Biochemist: A phenylalanine near the end of the target chain sits on a helix beside a strand, and a 74-residue minibinder is modelled against both. The target is a bacterial acetolactate synthase small subunit.

Target sequence: MNNRALLKIDVRNHPGVMSHVTGLFSRRAYNMEAIACAPIDETLSRMYILVAHDGRLTQIVKQIKKLVDVRSVTVADDAGDTVYERIHRVFDEV

Starting binder: PKHFPGISEKDYNEIERHLKKNGLDLSDFEVLDMRILSRDKEKNELQIYLRFAFYSKKGKYLPLDLIFKAKVDN

Modelled complex:
């Protein structure tokens, strides 16, 4: 099975939102392999977070969804793309 | 030549190599900031913060933040 999960998170364009999301992982000592964040329009940014797939992932996703600035979270267990490839797609689409 | 405090030439080359191997060539972007956030000598691993930008195909200037881990052993 895939040892990694890719999270796609749409967040409000507020200062410190990346720190809020990453803080959930850091406080739990959950390893994040890569995080990309870029604006997608005037009010929203998109974060891609590549993490190791472990038993705490479902719990962390629930916590991310509770953050006031988070509009959506999508988990892609079998995505073939890296966060680096997703960066190129974001800039090509906007 | 670009210079970022706390980034040795060896570290920069290793970071650049890691990104290029993953399809992200730093020469294609305006690199705004780069910092080593942590170093794990047992895993030979760096955690890097990178801020860069480029103009989108629609002409928008888009800054992007990336935090990633890279292996740095030979």
């Amino acid at each position: 099975m895939n040892n990694r999960a890719l999270l796609k998170i749409d967040v409000r364009n507020h200062p410190g939102v990346m720190s809020h999301v990453t803080g959930l992982f850091s406080r739990r000592a959950y390893n994040m392999e890569a995080i990309a964040c870029a604006p997608i329009d005037e009010t929203l940014s998109r974060m891609y977070i590549l993490v190791a797939h472990d038993g705490r992932l479902t719990q962390i996703v629930k916590q991310i969804k509770k953050l006031v600035d988070v509009r959506s979270v999508t988990v892609a267990d079998d995505a073939g793309d890296t966060v680096y490839e997703r960066i190129h797609r974001v800039f090509d689409e906007v | 030549p670009k210079h970022f405090p706390g980034i040795s030439e060896k570290d920069y080359n290793e970071i650049e190599r890691h990104l290029k191997k993953n399809g992200l060539d730093l020469s294609d972007f305006e690199v705004l900031d780069m910092r080593i956030l942590s170093r794990d000598k047992e895993k030979n691993e760096l955690q890097i913060y990178l801020r860069f930008a480029f103009y989108s195909k629609k002409g928008k200037y888009l800054p992007l933040d990336l935090i990633f881990k890279a292996k740095v052993d030979n």

Structural biologist: All structures and binding effects here come from prediction, not laboratory measurement. The binder's third strand pairs with target Glu33, Ile35 and Cys37, while its side chains meet Tyr84, Ile87 and that phenylalanine, Phe91, on the target helix. Every swap is in the binder, and each variant is compared with the parent sequence, the best so far.

Biochemist: What does leucine 64 to valine do?

Structural biologist: It is superior by the score and is kept. Leu64, on the pairing strand, touches target Ala38, Ile87 and Phe91. Valine gives up Ile87, and binder Pro63 gains target Pro39. A shorter, beta-branched side chain may suit this strand better.

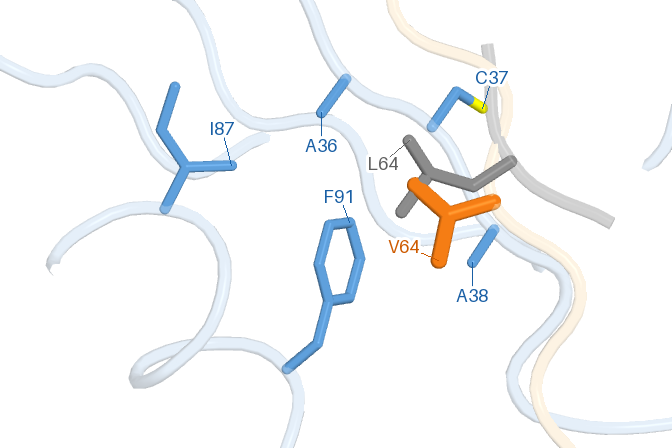
Leucine 64 to valine, with the old side chain gray, the new one orange and target residues, including Ala38, Ile87 and Phe91, blue. Only one of the repeated predictions is pictured each time, with dashes for its possible hydrogen bonds; some don't hold up in repeat predictions, and the text doesn't count them.

Biochemist: And leucine 62 to lysine with leucine 66 to lysine?

Structural biologist: That variant is far inferior by the score, with no reliable pose. Binder Leu62 lies against target Phe91 and Val94, and Leu66 against target Ala36 and Tyr84. Burying charge there is probably costly, though neither swap is isolated.

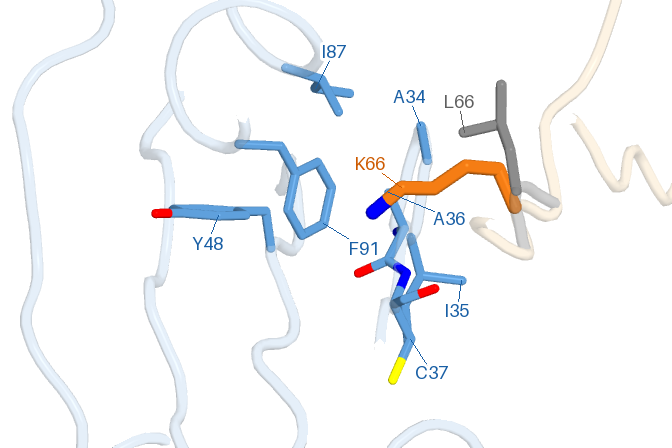
Leucine 66 to lysine, overlaid on the parent pose near target Ala36, Ile87 and Phe91.

Biochemist: What about leucine 66 to proline?

Structural biologist: By the score it is far inferior. The leucine's contacts with target Ala36 and Tyr84 give way to an uncertain placement. Proline lacks an amide hydrogen and restricts the backbone, so it likely distorts the pairing strand.

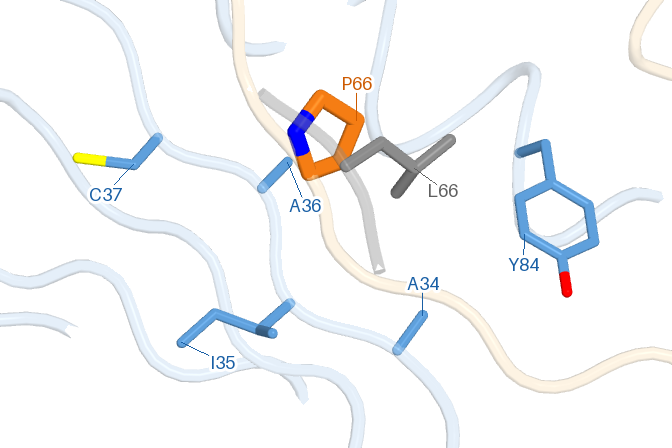
Leucine 66 to proline, overlaid on the parent pose near target Ala36 and Tyr84.

Biochemist: How does histidine 18 to phenylalanine fare with leucine 62 to valine?

Structural biologist: The pair is superior by the score, and both carry forward. On the binder's first helix, Phe18 replaces a hydrogen bond to target Tyr84 with packing against it. Val62 only grazes target Ala38, where leucine reaches Phe91 and Val94. Aromatic packing or valine's strand preference could be responsible.

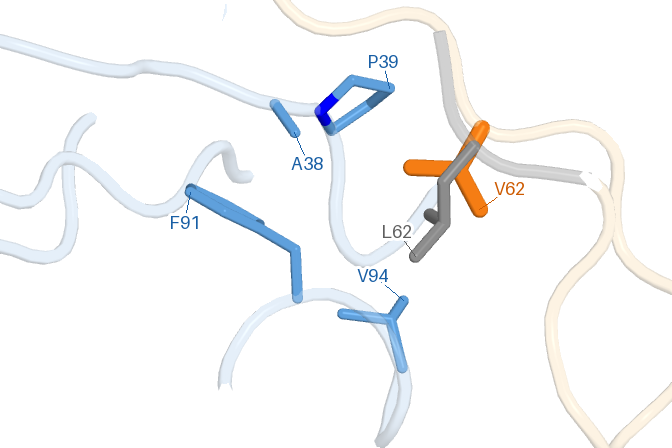
Leucine 62 to valine, with target Ala38, Pro39, Phe91 and Val94.

Biochemist: What happens with phenylalanine 54 to glutamine?

Structural biologist: Superior by the score, it becomes the parent sequence. Either side chain reaches target Phe91 from the second strand. With glutamine, binder Phe29 and Phe52 also meet that ring, and the binder's Gly23 backbone hydrogen-bonds to target His88. The slimmer residue may let its neighbours close in.

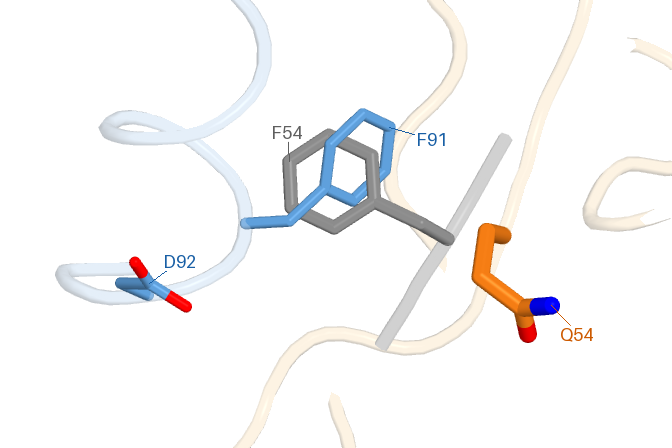
Phenylalanine 54 to glutamine, beside target Phe91 and Asp92.

Biochemist: And leucine 24 to arginine plus aspartate 65 to glutamate?

Structural biologist: Together they are far inferior by the score. Binder loop residue 24 moves from target Tyr84 to His88, which loses its bond to binder Gly23, and some packing against target Ile87 and Phe91 disappears. Glu65 retains the aspartate's contacts, so arginine is the likelier cause, though unproven.

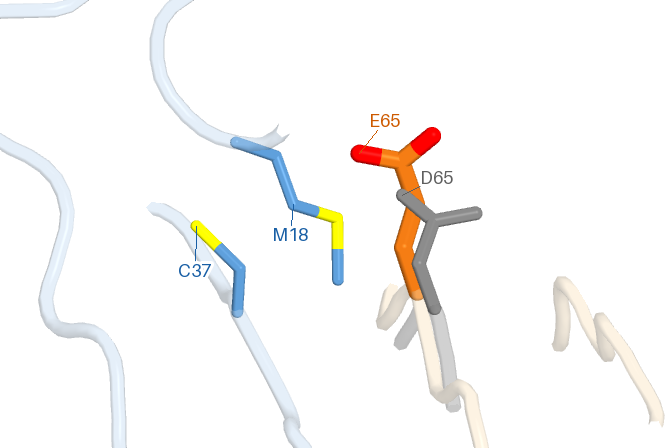
Aspartate 65 to glutamate, beside target Met18 and Cys37.

Biochemist: What about lysine 69 to methionine?

Structural biologist: It is about level by the score, so lysine stays. A hydrogen bond to target Asn31 gives way to packing against Glu33, while the backbone pairing with Glu33 survives. That pairing may matter more than the side chain.

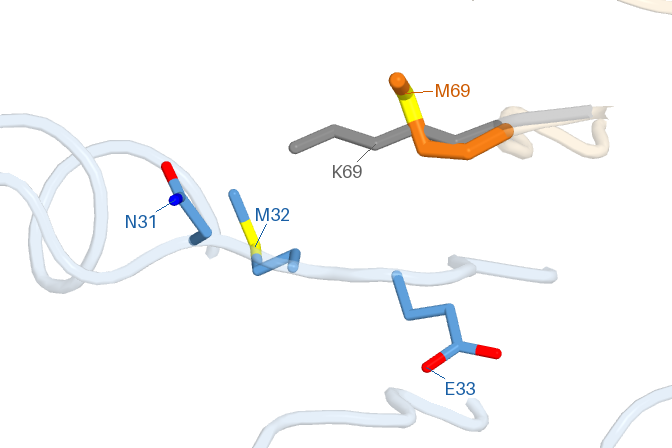
Lysine 69 to methionine, with target Asn31, Met32 and Glu33.

Biochemist: How about glutamine 54 to isoleucine with lysine 57 to histidine?

Structural biologist: This variant comes out far inferior by the score. In the binder loop, His57 still touches target Asp92 but lacks lysine's salt bridge to it and backbone bond to Phe91. Ile54 keeps touching target Phe91, while binder Phe29, Phe52 and Ser56 lose it. Either swap could be at fault.

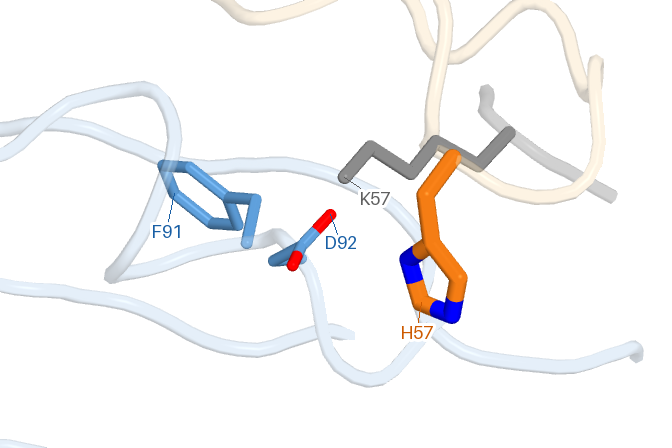
Lysine 57 to histidine, beside target Phe91 and Asp92.

Biochemist: And serine 56 to leucine?

Structural biologist: That swap alone is far inferior by the score. Both residues touch target Phe91 and Val94 from the second strand, but only serine hydrogen-bonds to Val94's backbone. Binder Lys57 also loses its hold on target Phe91 and Asp92, suggesting that the extra bulk displaces the loop.

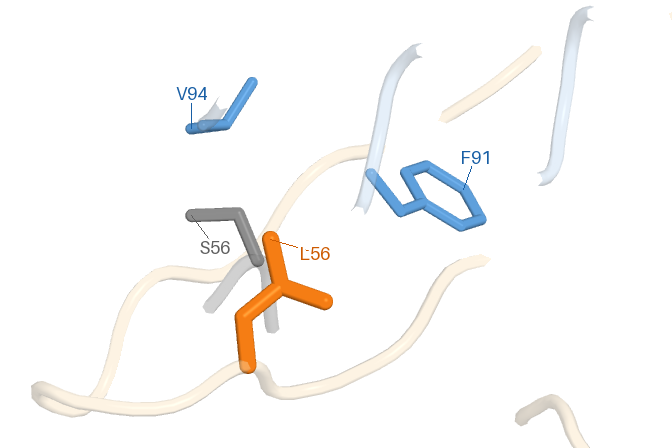
Serine 56 to leucine, with target Phe91 and Val94.

Biochemist: What comes of leucine 19 to glycine with leucine 66 to tyrosine?

Structural biologist: The result is far inferior by the score and has no dependable placement. Both leucines touch target Tyr84, and binder Leu66 also meets target Ala36 and Ile87. Glycine may loosen the binder's helix, tyrosine may crowd the interface, or both.

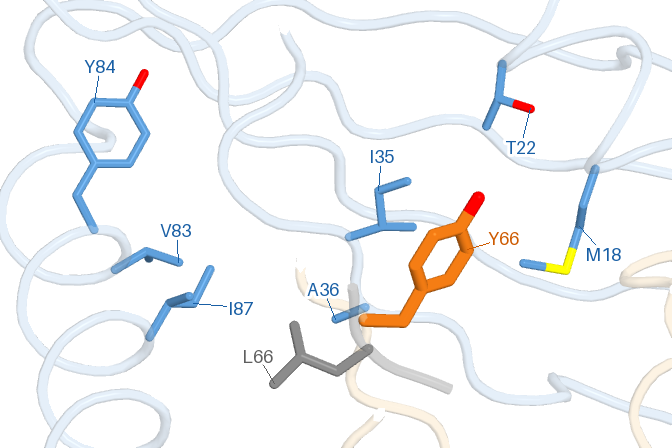
Leucine 66 to tyrosine, overlaid on the parent pose near target Ala36, Tyr84 and Ile87.

Biochemist: And aspartate 65 to valine with isoleucine 67 to leucine?

Structural biologist: By the score, little changes, and neither is kept. Both strand positions lose target Met18 but preserve their backbone bonds to Cys37 and Ile35. The Met18 packing seems dispensable, unless binder Phe68's new contact with target Tyr84 compensates.

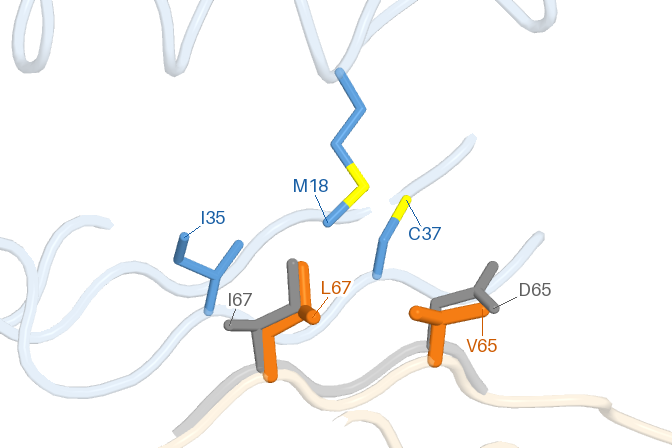
Aspartate 65 to valine and isoleucine 67 to leucine, with target Met18, Ile35 and Cys37.

Biochemist: What of phenylalanine 52 to tyrosine with leucine 66 to isoleucine?

Structural biologist: They roughly tie with the parent sequence, which stays. On the second strand, residue 52 leaves target Ile87 and Phe91 to hydrogen-bond with His88. Ile66 loses target Ile87 but holds Ala36 and Tyr84, so a similar aliphatic residue appears tolerable, at least in this combination.

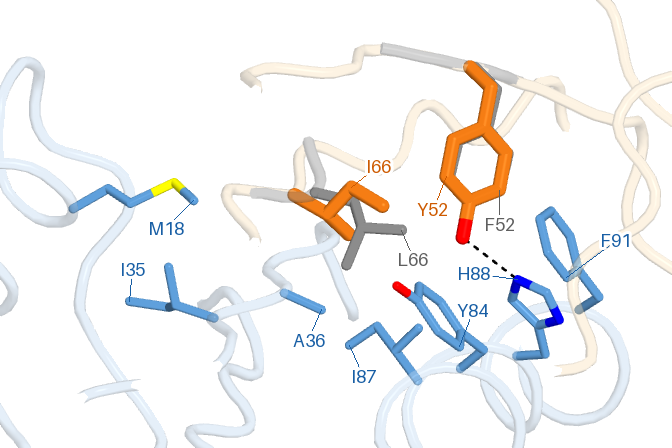
Phenylalanine 52 to tyrosine and leucine 66 to isoleucine, with target Ala36, Tyr84, Ile87, His88 and Phe91.

Biochemist: How does valine 64 to leucine compare?

Structural biologist: The reversal is inferior by the score. Leucine keeps target Ala38 but trades Phe91 for Ile87, while binder Leu66 loses target Tyr84 and binder Lys60 loses target Val94. The longer side chain may shift the surrounding packing.

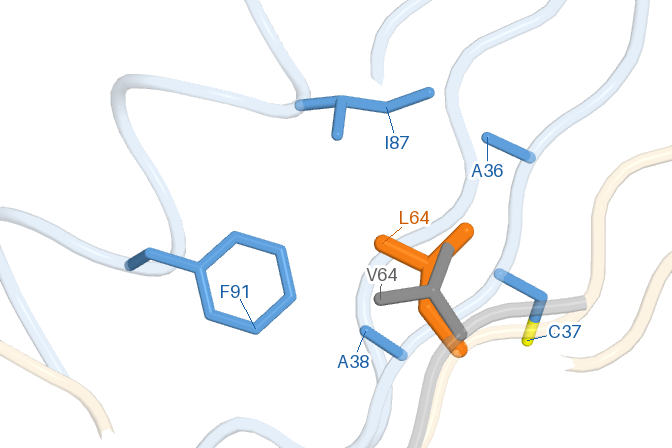
Valine 64 to leucine, with target Ala38, Ile87 and Phe91.

Biochemist: And leucine 66 to arginine with isoleucine 67 to tryptophan?

Structural biologist: Far inferior by the score, this variant lacks a trustworthy pose. Arginine puts charge where leucine meets target Ala36, Tyr84 and Ile87, and tryptophan adds bulk where isoleucine meets target Met18 and Ile35. Either might upset the strand pairing.

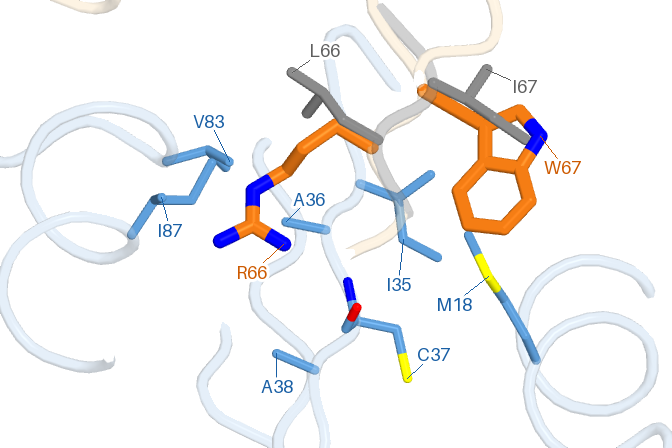
Leucine 66 to arginine and isoleucine 67 to tryptophan, overlaid on the parent pose near target Met18, Ile35, Ala36 and Ile87.

Biochemist: What does valine 64 to proline do?

Structural biologist: It is far inferior by the score, and the binder cannot be placed with confidence. Valine rests against target Ala38 and Phe91, and proline probably bends the strand just before binder Asp65 pairs with target Cys37.

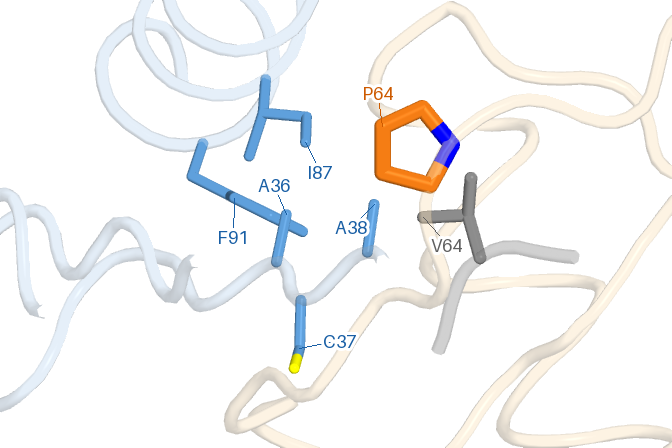
Valine 64 to proline, with target Cys37, Ala38 and Phe91.

Biochemist: And proline 63 to glutamate?

Structural biologist: It is essentially unchanged by the score, so proline remains. Proline leans on target Pro39, whereas glutamate merely brushes Cys37, Ala38 and Pro39. This strand side chain seems to contribute little.

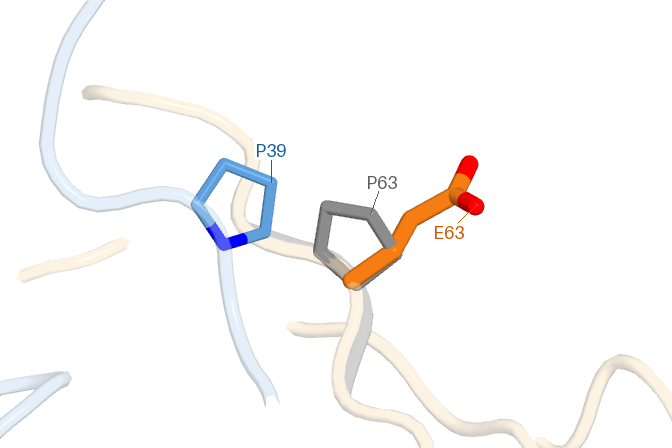
Proline 63 to glutamate, beside target Pro39.

Biochemist: Which design is best overall?

Structural biologist: The one combining histidine 18 to phenylalanine, phenylalanine 54 to glutamine, leucine 62 to valine and leucine 64 to valine. It is far superior to the start by the score, with a confidently predicted interface. In that model, binder Val62 touches target Pro39, Phe91 and Val94, while Phe18 is no longer among the contacts.

Final binder: PKHFPGISEKDYNEIERFLKKNGLDLSDFEVLDMRILSRDKEKNELQIYLRFAQYSKKGKYVPVDLIFKAKVDN

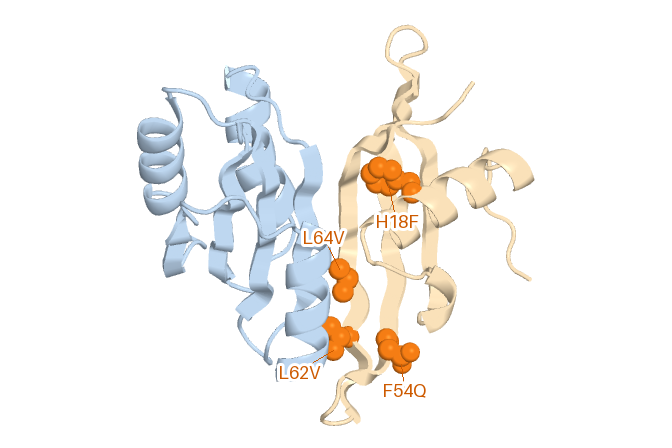
The whole final complex, target pale blue and binder pale orange, with side chains that differ from the start as orange spheres.

Biochemist: So what does this target want from a binder?

Structural biologist: The predictions favor a strand whose residues 65, 67 and 69 pair with the backbone of target Cys37, Ile35 and Glu33, with some side-chain freedom there and at 63. They favor compact aliphatic residues facing the target helix: valine at 64, and leucine or perhaps isoleucine at 66.

Around target Phe91, they prefer binder Gln54 alongside Phe29 and Phe52, with small, polar Ser56 bonding to target Val94 and positive Lys57 meeting target Asp92. They disfavor proline at binder positions 64 and 66 and leucine's bulk at 56. Charge or a large ring at 66 also looks best avoided, although that evidence comes from paired swaps.